Reading the interface of a minibinder against Cas4

The starting design is an 80-residue minibinder that rests two helices against a partly hydrophobic patch of helices and loops on the CRISPR-associated exonuclease Cas4.

Target sequence: MDVFSELYIRGMQVNYYFVCKTKLWLFSHNVSMEHESDLVKLGALLHRSFFGREEKDVVFGPIAIDVVKKGDELEIVEIKKSDKLEKADRYQILYYLYYLSKLGIRARGRISYPKQKRNVEVRLLENEINRIEESLREIQKIVAGEMPKPEYKPYCRKCSYFDFCFCG

Starting design: SIAQKTLYAQEASKIIVARLEKLQQKMKENEGGDPKKMALYKRRLRKISRMLGRPLEVLQAQGEMTEEDKYWLKFVRSVN

The predicted pose of the binder on its target:
């Protein structure tokens, strides 16, 4: 089944899927301590007469990219405070590359960790497409179902949902 | 879709309320008990009550607030 044709999954849903399925569910159902922010509207990036060198907060349907740079190849950049959850960050940007590729847009990715002074390059490889598509199907299944039972882990004490998950 | 957002907000509201009611019962059971536990329960009650903000906003915008939802909106305001 082609998951892309019905796809409306946000990047943070992919990130949270690789961190905690309960957090994914809570985020997806608008159980949030944070307000939504306005995002830059649809992609002047692809408009050839007004292509800037760099655009911030670029929105393509359900995905929102922190920075897009024009060069010899489009580069999409996600800026993160901490590198402690790099796997989740990698899959978030791989999802963005996958989404763009389905629109016929070739790009490379980079995760910027300014506090750690690190950059991680990411490219969408053929062998990762099936994993991404499987993850997207699992996310849809989790969001449509009941809240997963919270499982305590050491990082839970720093999670914004900690008191919600373990109040009882 | 709008219908799906309403459904998600209703589901979220219900599960948050269940957590709040559980905390209220624990506070009732701890009356005259350990003051450290009472302070913890009160802090958690306020924090969890604020999580109702977004779901109730969605329900209000869609004209889907029940009388129970209106009660909890007042509750959130009263503890914050």
């Amino acid at each position: 089944m082609d998951v892309f044709s019905e796809l409306y999954i946000r990047g943070m849903q992919v990130n949270y899927y690789f961190v905690c399925k309960t957090k994914l569910w809570l985020f997806s159902h608008n159980v949030s301590m944070e307000h939504e922010s306005d995002l830059v509207k649809l992609g002047a990036l692809l408009h050839r007469s007004f292509f800037g060198r760099e655009e911030k907060d670029v929105v393509f349907g359900p995905i929102a990219i922190d920075v897009v740079k024009k060069g010899d190849e489009l580069e999409i950049v996600e800026i993160k405070k901490s590198d402690k959850l790099e796997k989740a960050d990698r899959y978030q940007i791989l999802y963005y590359l996958y989404y763009l590729s389905k629109l016929g847009i070739r790009a490379r990715g980079r995760i910027s960790y300014p506090k750690q002074k690190r950059n991680v390059e990411v490219r969408l490889l053929e062998n990762e497409i099936n994993r991404i598509e499987e993850s997207l199907r699992e996310i849809q299944k989790i969001v449509a179902g009941e809240m997963p039972k919270p499982e305590y882990k050491p990082y839970c004490r720093k999670c914004s949902y900690f008191d919600f998950c373990f109040c009882g | 879709s709008i219908a799906q957002k309403t459904l998600y907000a209703q589901e979220a509201s219900k599960i948050i309320v269940a957590r709040l009611e559980k905390l209220q019962q624990k506070m009732k059971e701890n009356e005259g008990g350990d003051p450290k536990k009472m302070a913890l329960y009160k802090r958690r009650l306020r924090k969890i009550s604020r999580m109702l903000g977004r779901p109730l906003e969605v329900l209000q915008a869609q004209g889907e607030m029940t009388e129970e939802d209106k009660y909890w909106l007042k509750f959130v305001r009263s503890v914050n």

Nothing here is measured in a lab: the structures are predicted, and every effect is judged by computation. Each variant is built on, and compared with, the current lead, initially the starting design. Mutations are always in the binder.

Q: What does R54K, on helix 2, do?

A: The predicted effect is neutral, so the lead stands. Arginine touches target N30 and H35 and forms a salt bridge with target E36. Lysine keeps only the N30 contact but hydrogen-bonds to the target's E34 backbone, which may compensate.

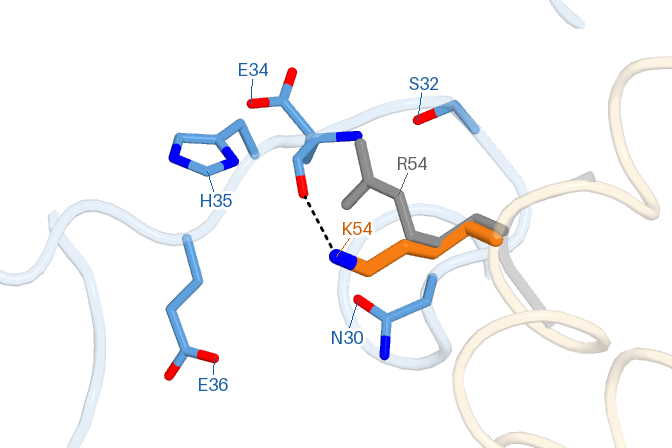
R54K, with the old side chain gray, the new one orange, and target N30, E34, H35 and E36 blue. Only one of the repeated predictions is pictured each time, with dashes for its possible hydrogen bonds; a bond that most other predictions lack is treated as absent in the text.

Q: How does R19Y, on helix 1, fare?

A: This variant is expected to be a weaker binder and is dropped. R19 lies against target F164 and C167 and hydrogen-bonds to the F164 backbone. The tyrosine variant cannot be placed reliably, so blaming the loss of those contacts is only an inference.

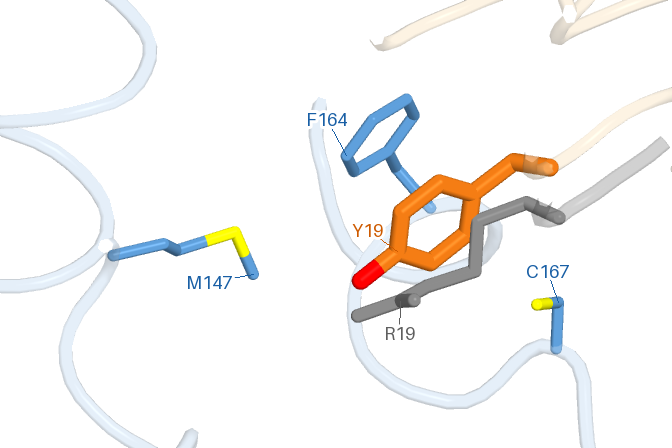
R19Y beside target M147, F164 and C167.

Q: What about R54N?

A: Predicted binding is about the same, and R54 stays. The shorter, uncharged asparagine makes no lasting target contact, suggesting that the salt bridge to target E36 is dispensable.

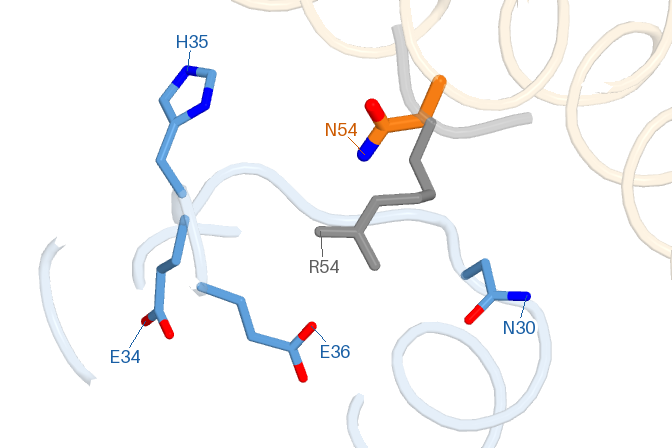
R54N beside target N30, E34, H35 and E36.

Q: E11Q removes a charge from helix 1. Does it matter?

A: It is expected neither to help nor to hurt, and is not kept. Glutamate rests on target W25, whereas glutamine hydrogen-bonds to target H29, apparently an even trade.

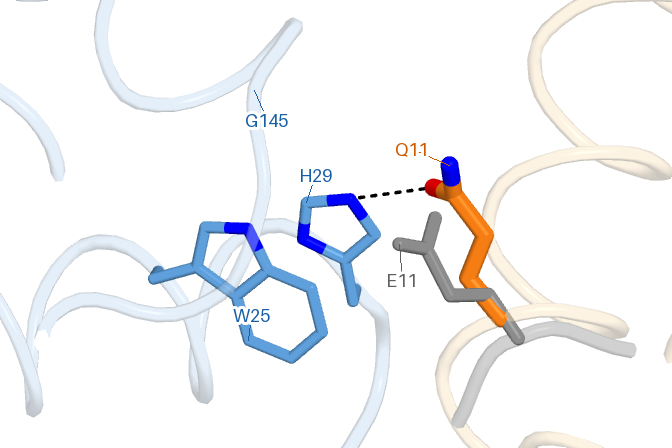
E11Q near target W25, H29 and G145.

Q: What follows from I48L, on helix 2?

A: The variant is less likely to bind, by the model, so I48 remains. Isoleucine fits against target D163, F164 and C167, while leucine yields no dependable pose. The two are equal in size, so the position of the branch probably matters.

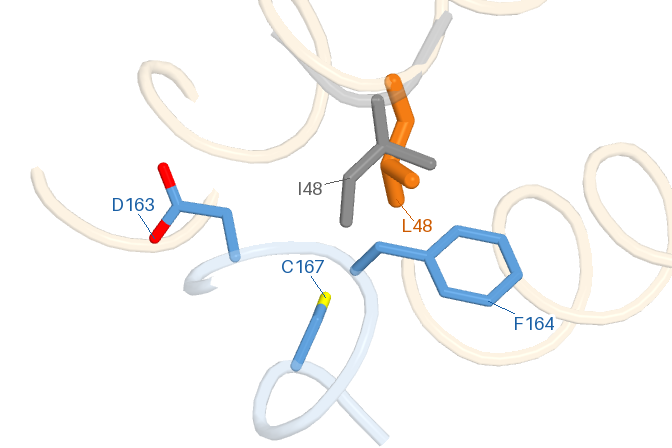
I48L with target D163, F164 and C167.

Q: How does K22L, on helix 1, compare?

A: It is expected to help and becomes the current lead. Lysine grazes target G168, and leucine only brushes target C167 and G168. The benefit may be indirect: leucine suits helices, and binder R44 gains a hydrogen bond to the target's C167 backbone. Binder E11 also bonds to target H29, though it does so in both neutral R54 variants too.

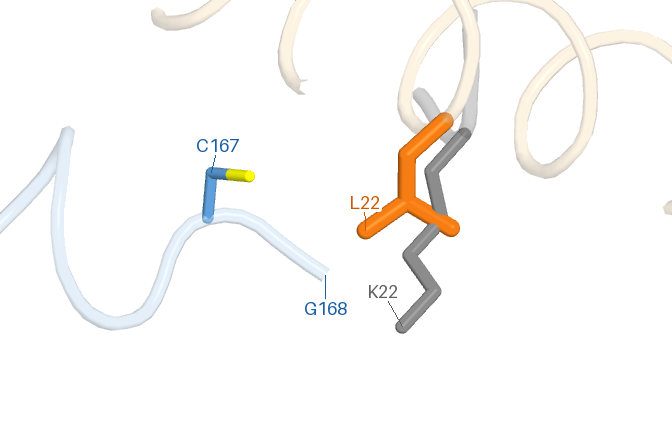
K22L near target C167 and G168.

Q: What happens with R43L and E57P together on helix 2?

A: The predicted effect is negative, and neither is kept. Leucine loses arginine's salt bridge to target D163, position 57 has no stable target contact either way, and the binder shifts. The lost charge or a proline-distorted helix could be responsible, but the pair cannot be separated.

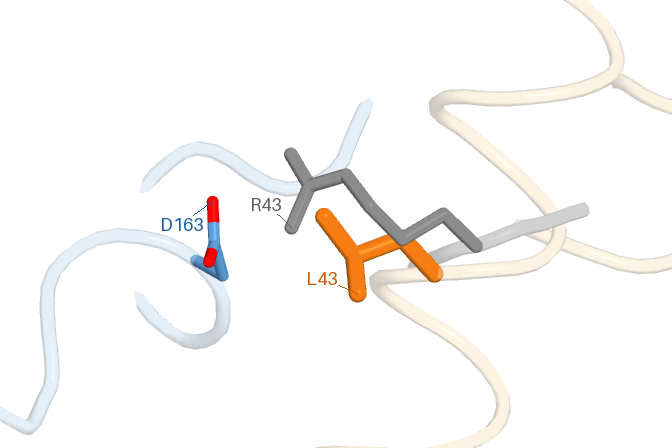
R43L beside target D163.

Q: What does R19P do?

A: It is expected to hurt and is set aside. Proline still touches target F164 but gives up the backbone hydrogen bond and the contact with target C167. Binder Y8, E11 and K26 also lose contacts, suggesting a disturbance along helix 1.

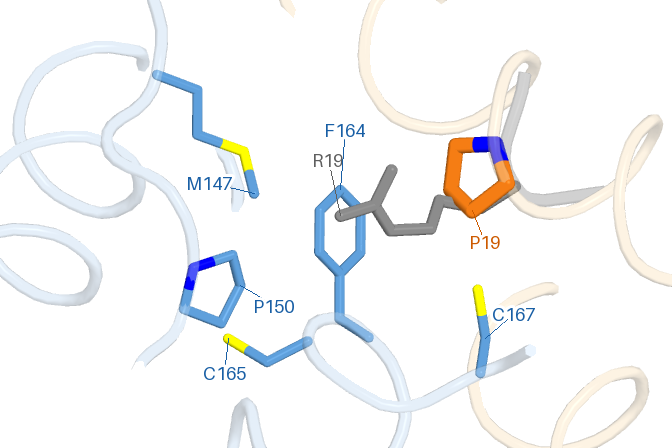
R19P with target M147, P150, F164 and C167.

Q: And I16L, on the same helix?

A: The variant is expected to be a weaker binder, so I16 stays. Isoleucine touches target V31, while leucine reaches both V31 and F164. These contacts do not explain the result.

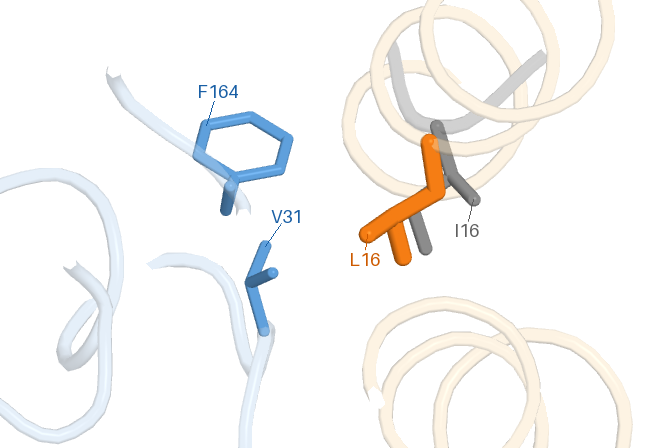
I16L beside target V31 and F164.

Q: How does the neighbouring mutation I15P fare?

A: This variant is more likely to bind, by the model, and takes over as the current lead. Proline retains isoleucine's contacts with target W25 and F164 and adds target M147, while binder I16 picks up target F164. Proline usually strains a helix, but here its compact ring may fit the hydrophobic surface well enough to offset that cost.

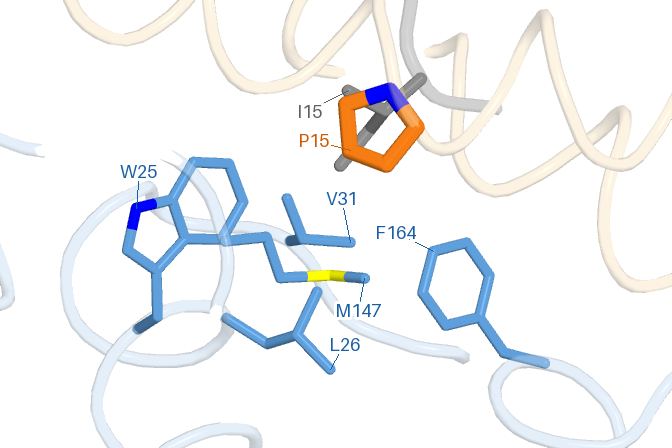
I15P with target W25, M147 and F164.

Q: What comes of combining L23W on helix 1 with R54Y on helix 2?

A: The predicted effect is strongly negative, and both are discarded. Tryptophan touches target C167 as leucine does, and tyrosine leans on target N30, which arginine now only skims. However, binder K26, R44 and I48 lose contacts with target C167 or G168. Crowding by tryptophan is plausible, though neither mutation is tested alone.

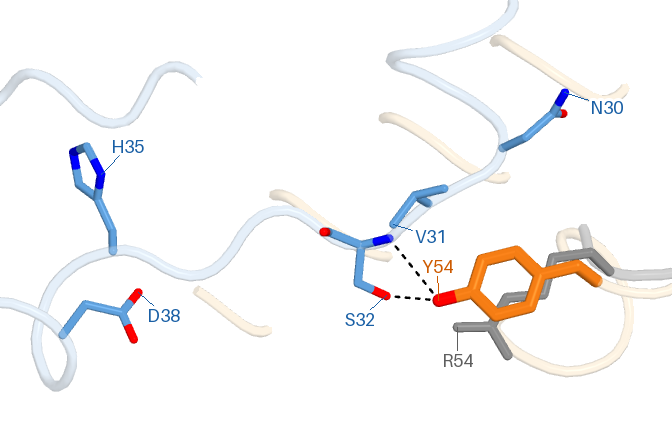
R54Y near target N30, S32 and H35.

Q: What about R19F?

A: This variant is far less likely to bind, by the model, and R19 stays. No reliable pose emerges. Phenylalanine's side chain cannot hydrogen-bond to the target's F164 backbone. Together with tyrosine and proline, it points to a need for arginine's flexible reach and hydrogen-bonding tip.

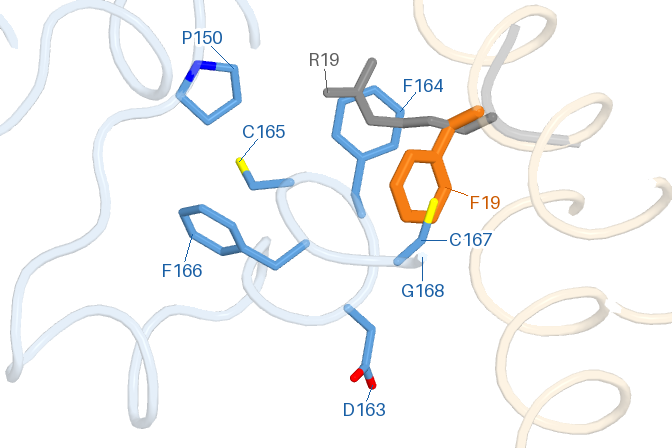
R19F laid onto the earlier design's pose, near target D163, F164 and C167.

Q: How do E11R and M27L act together on helix 1?

A: The pair is expected to help, and both enter the current lead. Glutamate only brushes target W25 and H29. The longer arginine lies against both and hydrogen-bonds to target H29 and the backbone of target V143 and A144, where carbonyl oxygens suit its donor groups. Neither residue at position 27 holds a target contact, so E11R is the likelier contributor, although no variant isolates it.

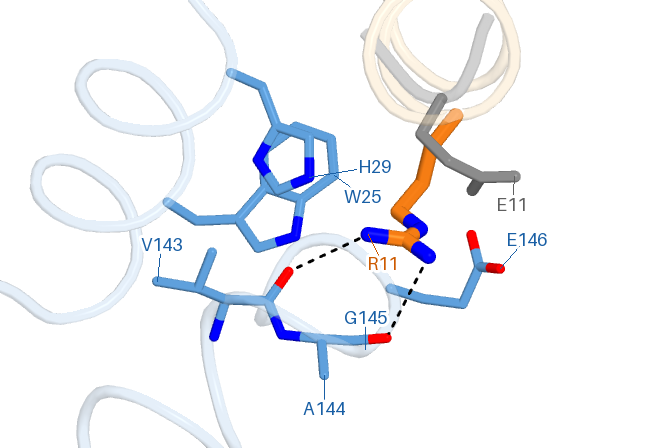
E11R with target W25, H29, V143 and A144.

Q: What does P55Q, on helix 2, do?

A: The variant is expected to be a stronger binder and becomes the current lead. Proline makes no sustained target contact, whereas glutamine hydrogen-bonds to the backbone of target H29 and N30. Binder Y41 also reaches target G168, and binder R54 bonds to the target's S32 backbone, though binder I48 and M51 each lose a contact. The new amide and relief of proline strain may both contribute.

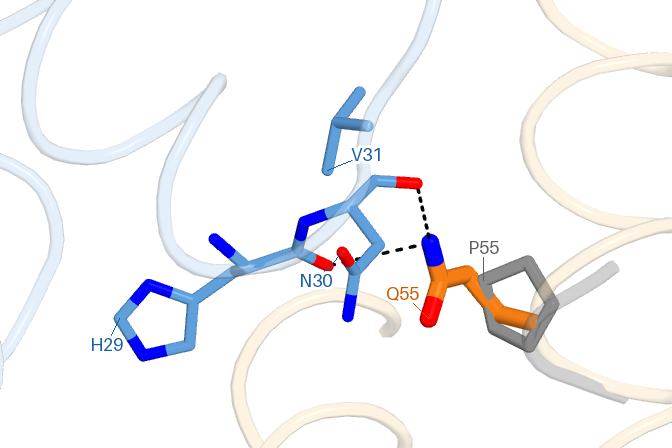
P55Q beside target H29, N30 and V31.

Q: How does Q55Y compare?

A: The predicted effect is negative, so Q55 stays. Tyrosine keeps both backbone hydrogen bonds, adds one to target V31, and rests on target N30 and V31. Binder I16 loses its own contact with target V31, so the ring may compete for that space, but the contacts give no clear explanation.

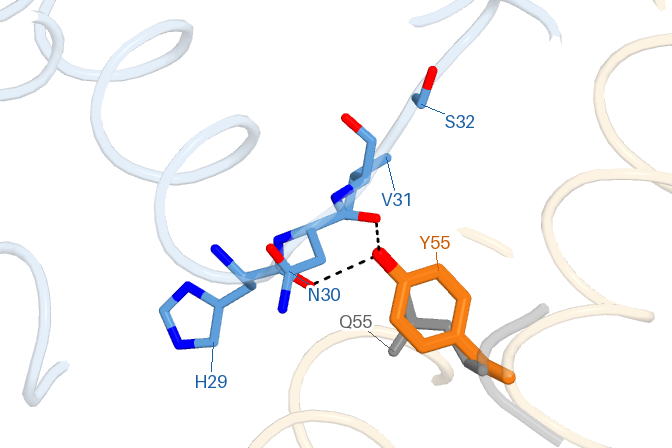
Q55Y beside target H29, N30, V31 and S32.

The best design overall carries E11R, I15P, K22L, M27L and P55Q. It is expected to be a much stronger binder than the start, and its interface is predicted with confidence.

Final design: SIAQKTLYAQRASKPIVARLELLQQKLKENEGGDPKKMALYKRRLRKISRMLGRQLEVLQAQGEMTEEDKYWLKFVRSVN

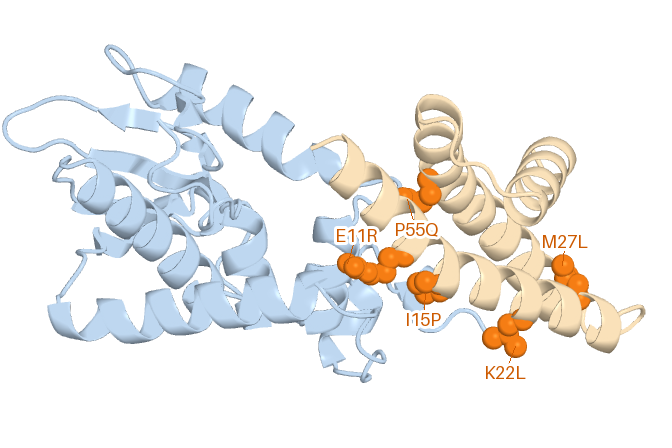
The final complex, with the target pale blue, the binder pale orange and the mutated side chains as orange spheres.

Against this target, the predictions favor compact hydrophobic side chains, binder P15, I16 and I48, which join binder M51 in covering target W25, V31, M147 and F164. Around them, they favor long hydrogen-bond donors that reach the target's backbone: R19, Q55 and probably R11. Leucine suits binder position 22 at the rim, and basic binder R44 and K47 pair with target D163, while position 54 tolerates lysine or asparagine.

The predictions disfavor replacing binder R19, swapping isoleucine for leucine at 16 or 48, placing tyrosine at 55, and the pairs R43L with E57P and L23W with R54Y.